The target is acyl carrier protein from Thermodesulfobacteriota.

Target sequence: MGTLQNIFNNSLDEWVIMENKIKALFADVLQISSDQINDRSTPYTIEAWDSLNHLNLIASFEEEFSIDIDPEEIPLMMVSYLQFKTYILNKLG

Starting binder: NRKILERILFRLFVFLVSNFINRLRRRRLKLDDDDDDDDVAELLLKRIFSNPKVKKKLFKWVRRVYGDLDDDEDEEEAIISGILKGFREAVKQQ

Co-folded model of the target and the binder:
């Protein structure tokens, strides 16, 4: 096992850890179980994911990850959990 | 720049209010006629201002558009009323 394979595997582990952190915070803000959340989840499938809780999600993620979410992206982040997660991951880099 | 950010904020508020109204209509328990649209928008804003984190974020965006604001209740209320008017007009066009 070479150094390049170890770097690749460590990057994958960090990505999975970050995805789990995002899902856990998302679930905590909405006061739901993490197993109710998947990439196809939407405000239609998650009852708690309404406009007020979406703004609470935005504020909570900005505080937790020390990021500034662009207001123009906020509606797009409510399309699905995949879109929400993808935006957060892209912002973190 | 101020005009662009102001337009983005109004589009955001239109989205949030429309989404809120649509959710109440799907539940079928609290909507009757179009005369409830103003009451629903007011309810959403009351809930927004009851959440300190959300309220703080809203005013951060408002301050970017309108500059420094005093925490004077009258100035805050005047700005909120203007945003509400924009909301109500935009929602009526949906």
């Amino acid at each position: 096992m070479g150094t390049l394979q170890n770097i690749f595997n460590n990057s994958l582990d960090e990505w999975v850890i970050m995805e789990n952190k995002i899902k856990a915070l998302f679930a905590d803000v909405l006061q739901i179980s993490s197993d109710q959340i998947n990439d196809r989840s939407t405000p239609y499938t998650i009852e708690a994911w309404d406009s007020l809780n979406h703004l609470n999600l935005i504020a909570s993620f900005e505080e937790e990850f020390s990021i500034d979410i662009d207001p123009e992206e906020i509606p797009l982040m409510m399309v699905s959990y995949l879109q929400f997660k993808t935006y957060i991951l892209n912002k973190l880099g | 720049n101020r005009k662009i950010l102001e337009r983005i904020l109004f589009r955001l508020f239109v989205f949030l209010v429309s989404n809120f109204i649509n959710r109440l209509r799907r539940r079928r328990l609290k909507l009757d006629d179009d005369d409830d649209d103003d009451d629903v928008a007011e309810l959403l804003l009351k809930r927004i201002f009851s959440n300190p984190k959300v309220k703080k974020k809203l005013f951060k965006w408002v301050r970017r558009v309108y500059g420094d604001l005093d925490d004077d209740e009258d100035e805050e209320e005047a700005i909120i009323s203007g945003i509400l008017k924009g909301f109500r007009e935009a929602v009526k066009q949906q």

All structures and changes in binding described here are computed by a model that assesses predicted interfaces, and none has been measured.

## Variant 1: positions 4, 20, 34 and 57

Mutating the binder's Ile4 to Glu, Phe20 to Tyr, Asp34 to Asn and Lys57 to Leu puts this variant far ahead in the prediction, and it becomes the reference. The starting design has no convincing placement on the target, but this one does. Leu57, in helix 3, rests against the target's Ile58 and Ala59, a nonpolar patch that plausibly suits leucine better than charged lysine. Tyr20, in helix 1, meets the target's Ser51. Glu4 and Asn34 make no lasting contact, though no mutation can be credited alone.

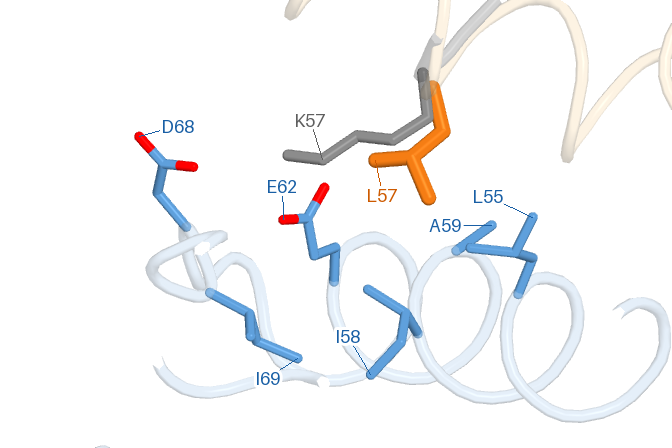
Lys57 to Leu near the target's Ile58 and Ala59, with the old side chain gray, the new one orange and target residues blue. Dashes in these pictures mark polar contacts in a single prediction; the text counts only contacts that most of the models share.

## Variant 2: positions 47 and 64

With Arg47 to Met and Arg64 to Val, the modelled interaction stays about level, and the reference is unchanged. Methionine in helix 2 leans on the target's Leu52 as arginine did, suggesting that this contact needs no charge. Val64 gives up a salt bridge to the target's Asp68, so that bridge may be dispensable, unless the two mutations offset each other.

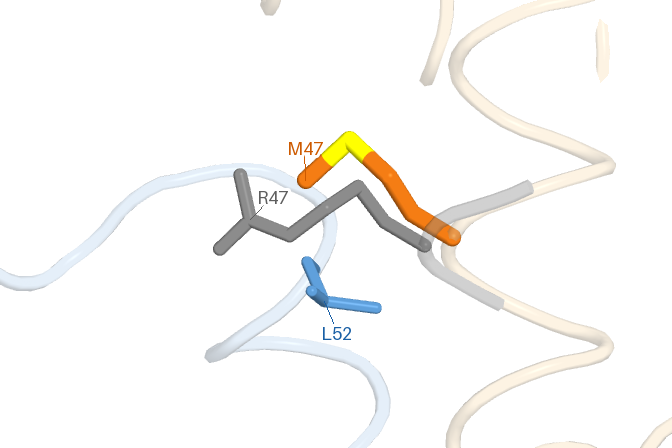
Arg47 to Met beside the target's Leu52.

## Variant 3: positions 5, 8, 9 and 15

Leu5 to Pro, Ile8 to Leu, Leu9 to Gly and Phe15 to Tyr make the modelled interaction much weaker, with no reliable placement. In the reference, these helix 1 residues line a stretch of the target: Leu5 grazes Pro71, Ile8 covers Pro71 and Glu72, Leu9 meets Pro71, and Phe15 lies on Pro75 and Met78. Proline and glycine both tend to destabilize helices, which could unsettle the whole row.

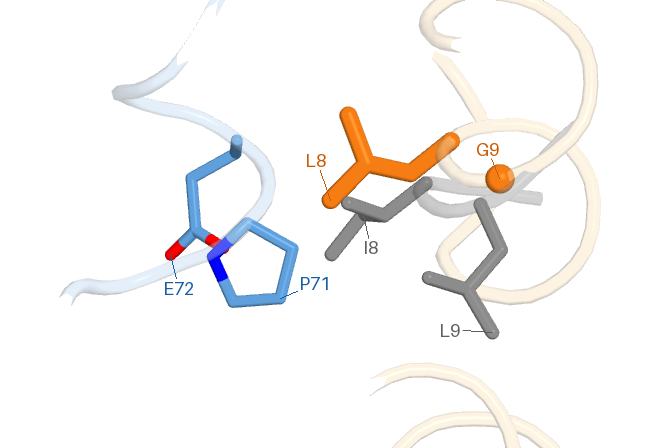
Ile8 to Leu and Leu9 to Gly near the target's Pro71 and Glu72.

## Variant 4: positions 23, 54, 61 and 64

This variant combines Arg23 to Val, Val54 to Ile, Trp61 to Ala and Arg64 to Glu, and falls far behind in the prediction. Its position on the target is uncertain. In the reference, Arg23 hydrogen-bonds to the target's backbone at Pro43, Glu47 and Trp49 and forms a salt bridge with Glu47, none of which valine's side chain can do. Alanine also removes the ring that covers the target's Leu55, Pro71 and Ile74, while Glu64 could repel its Asp68.

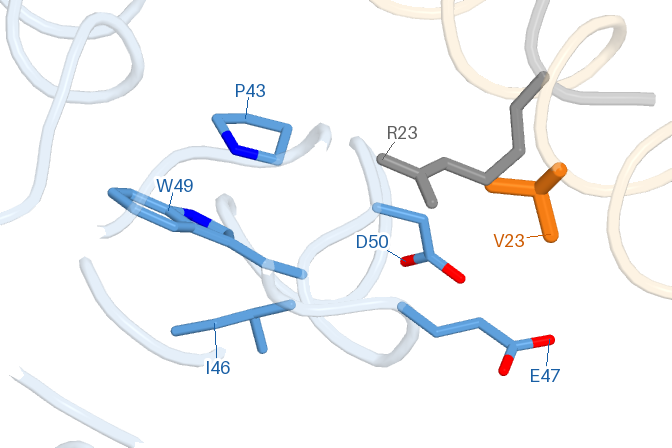
Arg23 to Val by the target's Pro43, Glu47, Trp49 and Asp50.

## Variant 5: positions 9, 20, 27 and 61

The modelled interaction weakens sharply with Leu9 to Ile, Tyr20 to Val, Arg27 to Ile and Trp61 to Tyr. Ile9 lets go of the target's Pro71, Val20 only brushes Ser51 and Leu52, and Ile27 loses the salt bridge to Glu47. Tyr61 keeps the target's Pro71 and Ile74 and hydrogen-bonds to the Ile69 backbone, but misses Leu55. The binder's Leu16 and Arg23 also lose hydrogen bonds, and a new salt bridge from Arg23 to the target's Asp50 apparently cannot compensate.

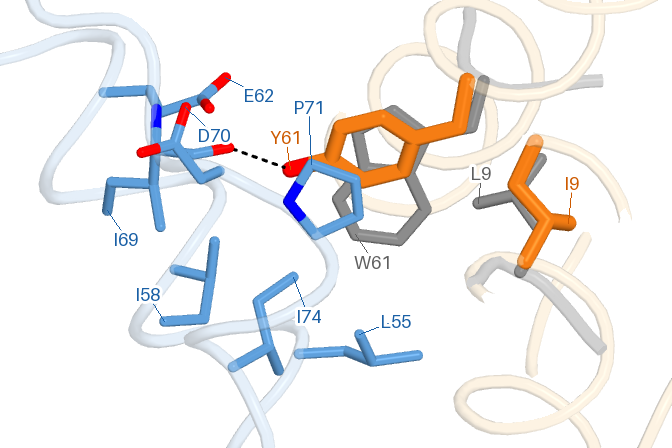
Trp61 to Tyr and Leu9 to Ile around the target's Leu55, Ile69, Pro71 and Ile74.

## Variant 6: positions 15, 47, 48 and 54

Phe15 to Tyr, Arg47 to Ile, Ile48 to Thr and Val54 to Phe leave the design far behind in the prediction, without a settled fit. The reference's Ile48 and Val54 both touch the target's Leu55, with Arg47 on neighboring Leu52. Threonine brings polarity to this greasy patch, and phenylalanine may be too bulky for valine's place.

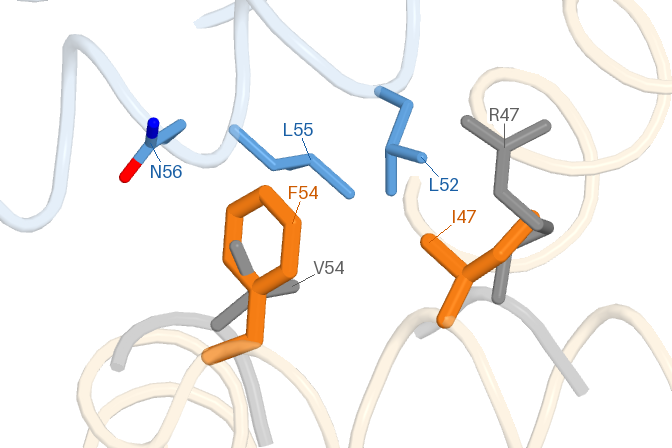
Val54 to Phe and Arg47 to Ile near the target's Leu52, Leu55 and Asn56.

## Variant 7: positions 9, 12, 23 and 58

Here the mutations are Leu9 to Asn, Leu12 to Glu, Arg23 to Ile and Leu58 to Met, and the modelled interaction gets far weaker. No dependable arrangement emerges. The binder's Leu9 and Leu12 normally cover the target's Pro71, Ile74 and Pro75, nonpolar partners that offer little to an amide or an acid. Isoleucine also cannot reproduce Arg23's hydrogen bonds. Leu58 has no steady target contact to lose.

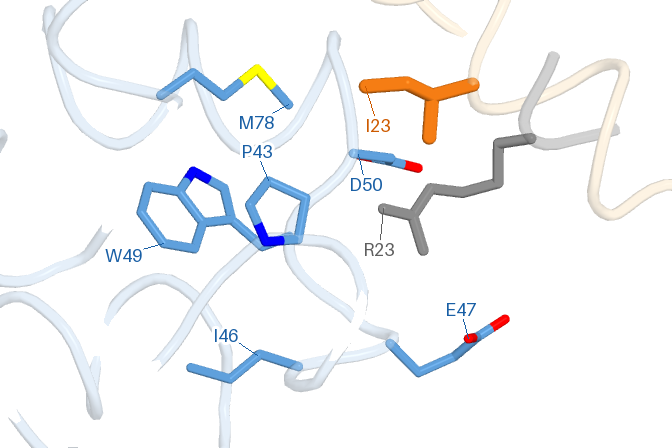
Arg23 to Ile near the target's Pro43, Glu47 and Trp49, with the variant overlaid on the reference's pose.

## Variant 8: positions 9, 12, 16 and 51

A variant carrying Leu9 to Ile, Leu12 to Phe, Leu16 to Asp and Asn51 to Leu comes out far behind in the prediction, and the model cannot place it with confidence. The reference's Leu16 sits against the target's Ser51 and Leu55, where burying an aspartate would probably be costly. Leucine at binder loop position 51 also cannot make asparagine's side-chain hydrogen bond to the target's Asn56.

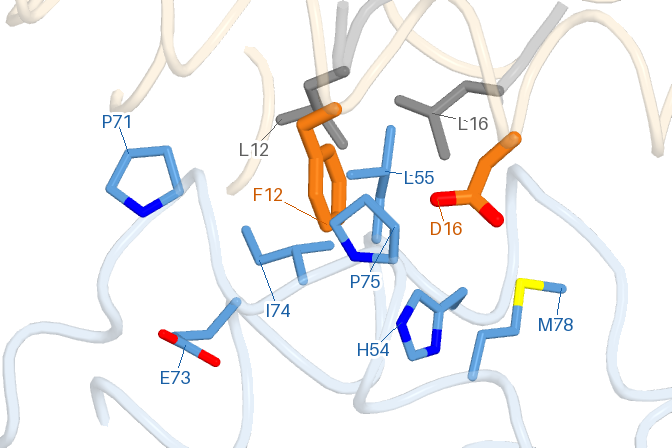
Leu12 to Phe and Leu16 to Asp near the target's Leu55, Ile74 and Pro75, with the variant superimposed on the reference's pose.

## Variant 9: positions 48 and 61

Pairing Ile48 to Leu with Trp61 to Val greatly weakens the modelled interaction. Leu48 keeps the target's Leu55 and adds Leu52. Val61, however, reaches only Pro71, where tryptophan also spanned the target's Leu55 and Ile74, and the binder's Tyr20 slips off Ser51. The lost ring is the likelier cause, suggesting that a small hydrophobic side chain cannot fill this site.

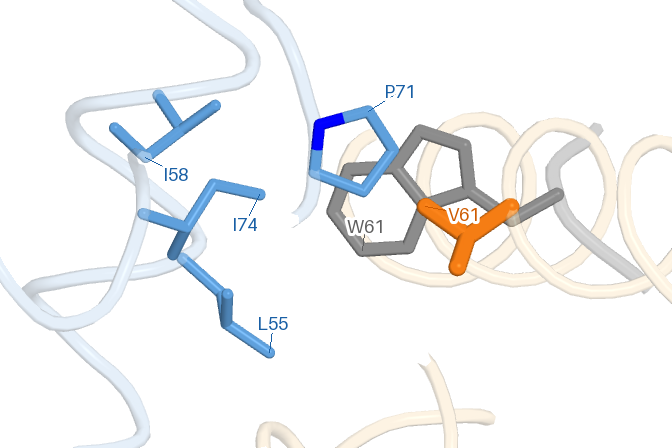
Trp61 to Val among the target's Leu55, Ile58, Pro71 and Ile74.

## Variant 10: positions 15 and 61

Phe15 to Val and Trp61 to Gly send the design far behind in the prediction, with no trustworthy pose. Both remove aromatic rings, one from the target's Pro75 and Met78, the other from its Leu55, Pro71 and Ile74. Flat rings stack well on proline, and these replacements probably leave too little surface to hold the binder.

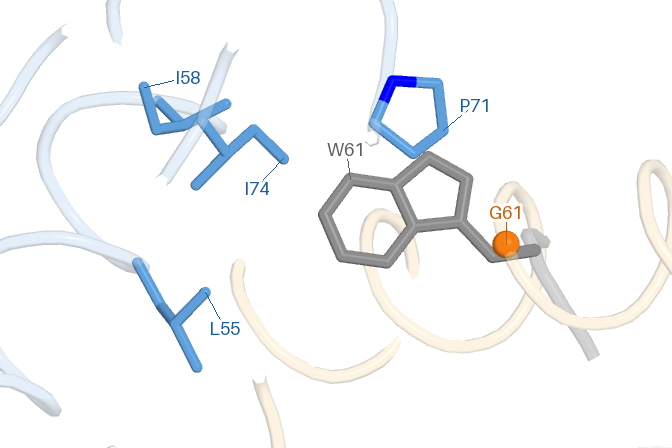
Trp61 to Gly facing the target's Leu55, Pro71 and Ile74.

## Variant 11: positions 12, 15, 53 and 57

The modelled interaction is much weaker after Leu12 to Phe, Phe15 to Met, Lys53 to Arg and Leu57 to Phe, and the placement becomes doubtful. Arginine could in principle keep Lys53's salt bridge to the target's Glu63, and the other positions stay hydrophobic. Shape may be the problem, since rigid rings replace leucines fitted against the target's Ile74 and Pro75, and its Ile58 and Ala59.

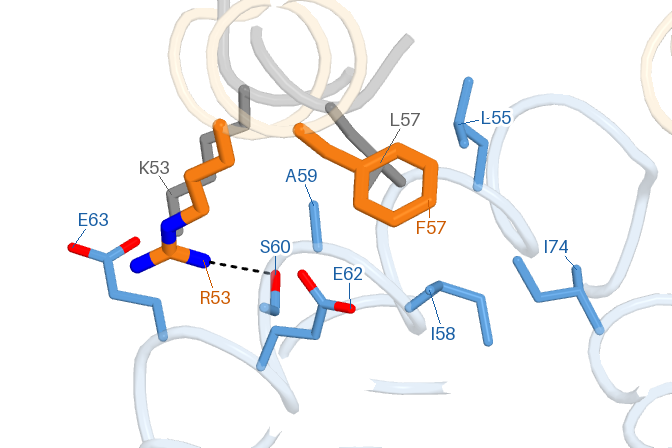
Leu57 to Phe and Lys53 to Arg near the target's Ile58, Ala59 and Glu63.

## Variant 12: positions 26, 47, 53 and 57

With Arg26 to Lys, Arg47 to Trp, Lys53 to Val and Leu57 to Glu, the variant trails far behind in the prediction and finds no clear seat. Valine cannot bridge to the target's Glu63, and Glu57 brings negative charge to a nonpolar patch near its acidic Glu62 and Asp68. The other mutations alter the residues touching the target's Tyr44 and Leu52.

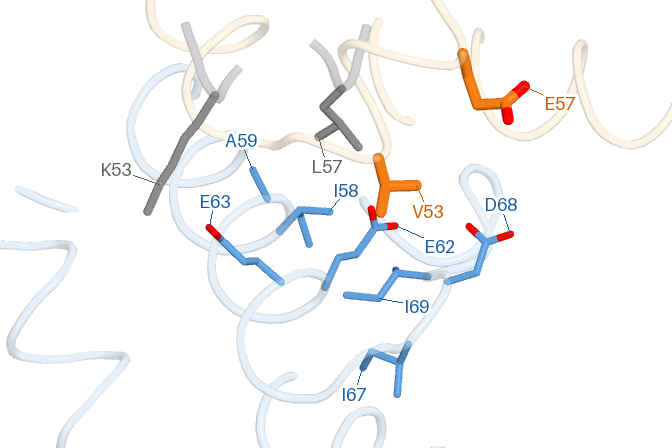
Leu57 to Glu and Lys53 to Val near the target's Ile58, Ala59, Glu62 and Glu63, with the variant laid over the reference's pose.

## Variant 13: positions 12 and 20

Leu12 to Tyr and Tyr20 to Phe weaken the modelled interaction considerably. Tyr12 keeps the target's Ile74 and hydrogen-bonds to the Ser51 backbone, but loses Pro75, while Phe20 only skims Ser51. The binder's Phe15 also leaves Pro75, and Leu16 loses both its hold on the target's Leu55 and its backbone hydrogen bond to Ser51. Despite new contacts from the binder's Asn19 and Lys53, the larger residue at 12 may be prying helix 1 out of position.

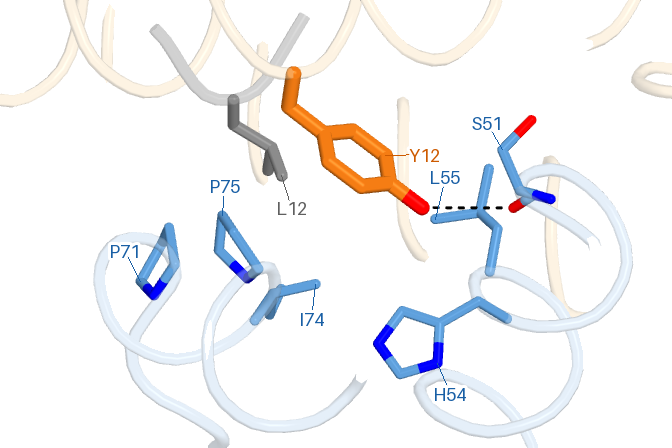
Leu12 to Tyr among the target's Ser51, Ile74 and Pro75.

## Variant 14: positions 16 and 51

Changing Leu16 to Tyr and Asn51 to Glu puts the design far behind in the prediction, with no credible placement. Tyrosine may not fit where leucine meets the target's Ser51 and Leu55. Glutamate replaces the neutral partner of the target's Asn56 with a negative charge, on a binder facing an already acidic surface.

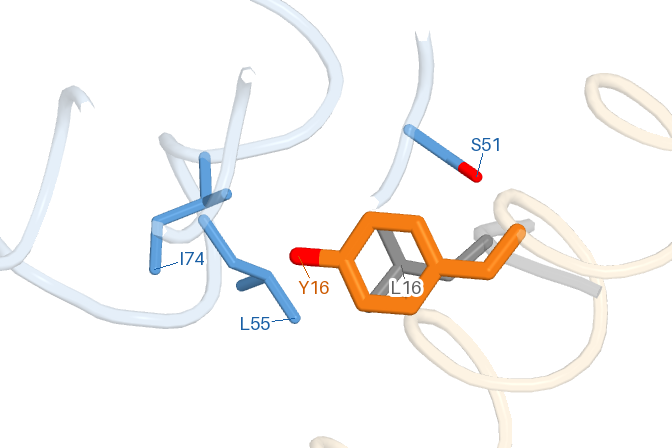
Leu16 to Tyr beside the target's Ser51, Leu55 and Ile74.

## Variant 15: positions 5, 15, 47 and 60

Leu5 to Phe, Phe15 to His, Arg47 to His and Lys60 to Ser give a far weaker modelled interaction. His47 still touches the target's Leu52, but Phe5 makes no lasting contact, and His15 keeps Pro75 while losing Met78. Short, uncharged Ser60 gives up salt bridges to the target's Glu62 and Asp68. The binder's Tyr20, Trp61 and Arg64 lose contacts too, so the loosening appears widespread.

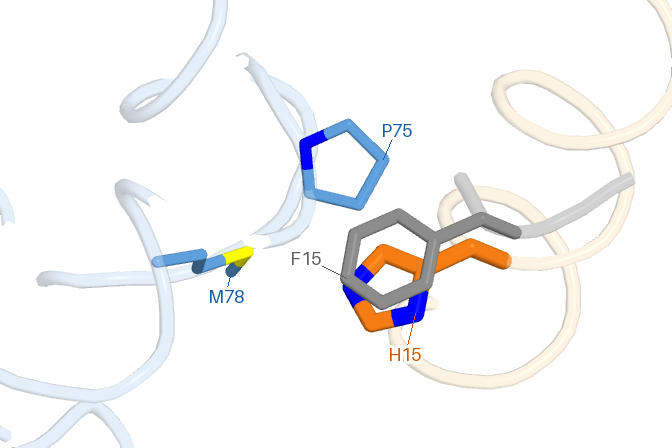
Phe15 to His next to the target's Pro75 and Met78.

## Variant 16: positions 26, 54, 57 and 60

The prediction places Arg26 to Asn, Val54 to Phe, Leu57 to Phe and Lys60 to Glu far behind the reference, with no well-defined complex. Glu60 reverses the charge facing the target's Glu62 and Asp68, probably turning attraction into repulsion. The new rings may crowd the target's helix from Leu55 to Ala59, and Asn26 may be too short to reach its Tyr44.

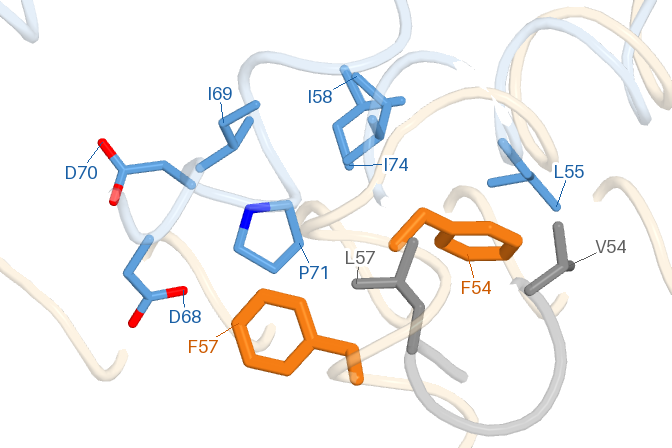
Leu57 to Phe and Val54 to Phe near the target's Leu55 and Ile58, with the variant set onto the reference's pose.

## Variant 17: positions 9 and 16

After Leu9 to Val and Leu16 to Arg, the modelled interaction is far weaker and the pose unresolved. Valine shortens the side chain that reaches the target's Pro71, and arginine puts a long, charged group by its Leu55. Aspartate, tyrosine and arginine at binder position 16 all accompany large losses, suggesting a need for leucine's size and greasiness, though none is tested alone.

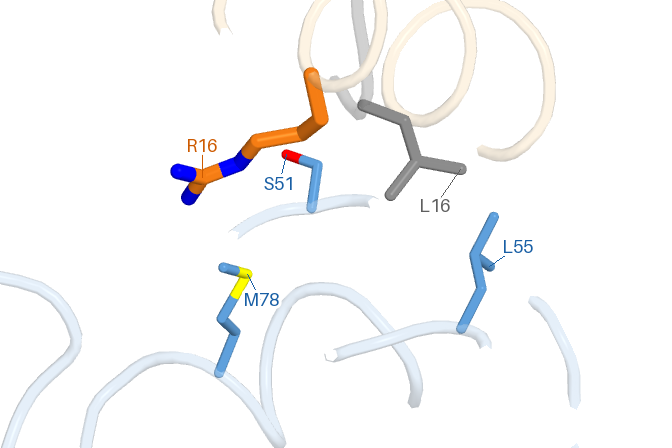
Leu16 to Arg near the target's Ser51, Leu55 and Met78.

## Variant 18: positions 35 and 51

With Asp35 to Val and Asn51 to His, the modelled interaction gets stronger, and this variant becomes the reference. His51 preserves the hydrogen bond to the target's Asn56 and also presses against that residue, while the binder's Lys53 gains a hydrogen bond to the target's Ser60. Histidine's polar ring offers a plausible explanation. Loop position 35 has no steady contact before or after, but removing its negative charge could also help against an acidic target.

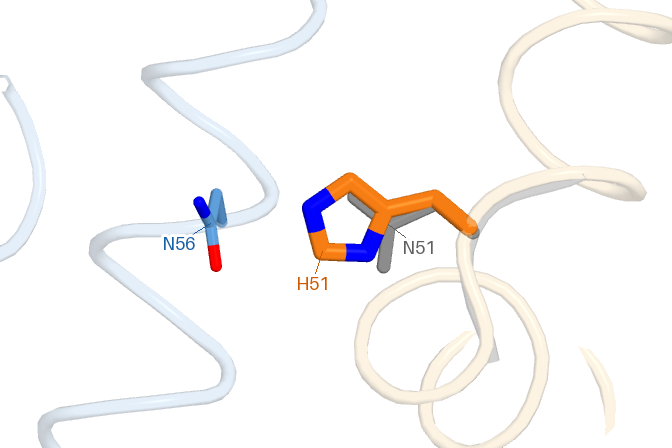
Asn51 to His beside the target's Asn56.

## Variant 19: positions 8, 26, 44 and 48

Ile8 to Val, Arg26 to Trp, Leu44 to Val and Ile48 to Leu come out behind the new reference in the prediction and are not kept. Val8 retains the target's Pro71 and Glu72, and Leu48 touches Leu52 as well as Leu55. But Trp26 rests on the target's Tyr44 without arginine's hydrogen bond, Val44 no longer reaches Ser51, and the binder's Arg23 loses its salt bridge to Glu47. Those losses probably outweigh the added packing.

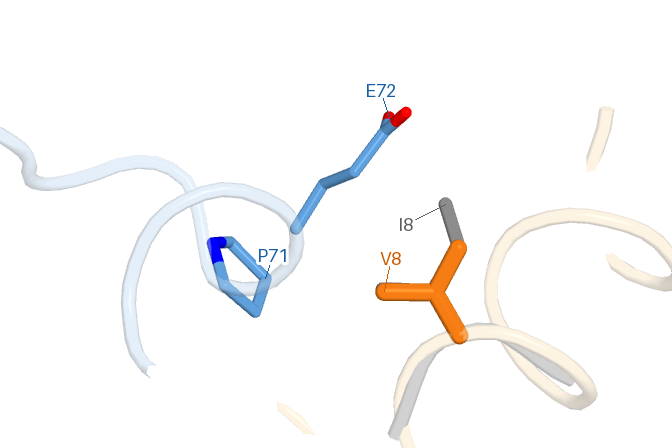
Ile8 to Val by the target's Pro71 and Glu72.

## What this target wants

The best design is variant 18, which is far ahead of the start in the prediction and has a confidently modelled interface. It carries Ile4 to Glu, Phe20 to Tyr, Asp34 to Asn, Asp35 to Val, Asn51 to His and Lys57 to Leu.

Final binder: NRKELERILFRLFVFLVSNYINRLRRRRLKLDDNVDDDDVAELLLKRIFSHPKVKKLLFKWVRRVYGDLDDDEDEEEAIISGILKGFREAVKQQ

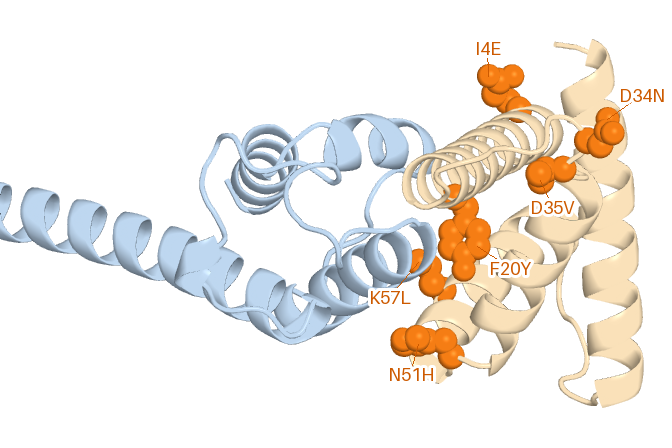
The final complex, with the target pale blue, the binder pale orange and side chains that differ from the start as orange spheres.

Since the mutations come in groups, preferences at single positions are inferences. The predictions favor a closely fitted hydrophobic center. The binder's Ile8, Leu9, Leu12 and Phe15 cover the target's helical stretch from Pro71 to Met78. Its Leu16, Ile48, Val54 and Leu57 sit along the target's helix from Ser51 to Ala59, and the large Trp61 ring spans both surfaces.

Around that center, they favor positive and hydrogen-bonding side chains. The binder's Arg23 grips the target's loop around Glu47, Arg26 bonds to Tyr44, Asn19 and Tyr20 meet Ser51, and His51 pairs with Asn56. Its Lys53 and Lys60 answer the target's Glu63, Glu62 and Asp68. Arg47 and Arg64 look more negotiable, since methionine and valine together leave the prediction about level.

The predictions argue against shrinking the binder's Phe15 or Trp61, forcing rings into positions 12, 16, 54 or 57, putting charges in the hydrophobic center, breaking helix 1, and removing or reversing the positive charges at 23, 53 and 60.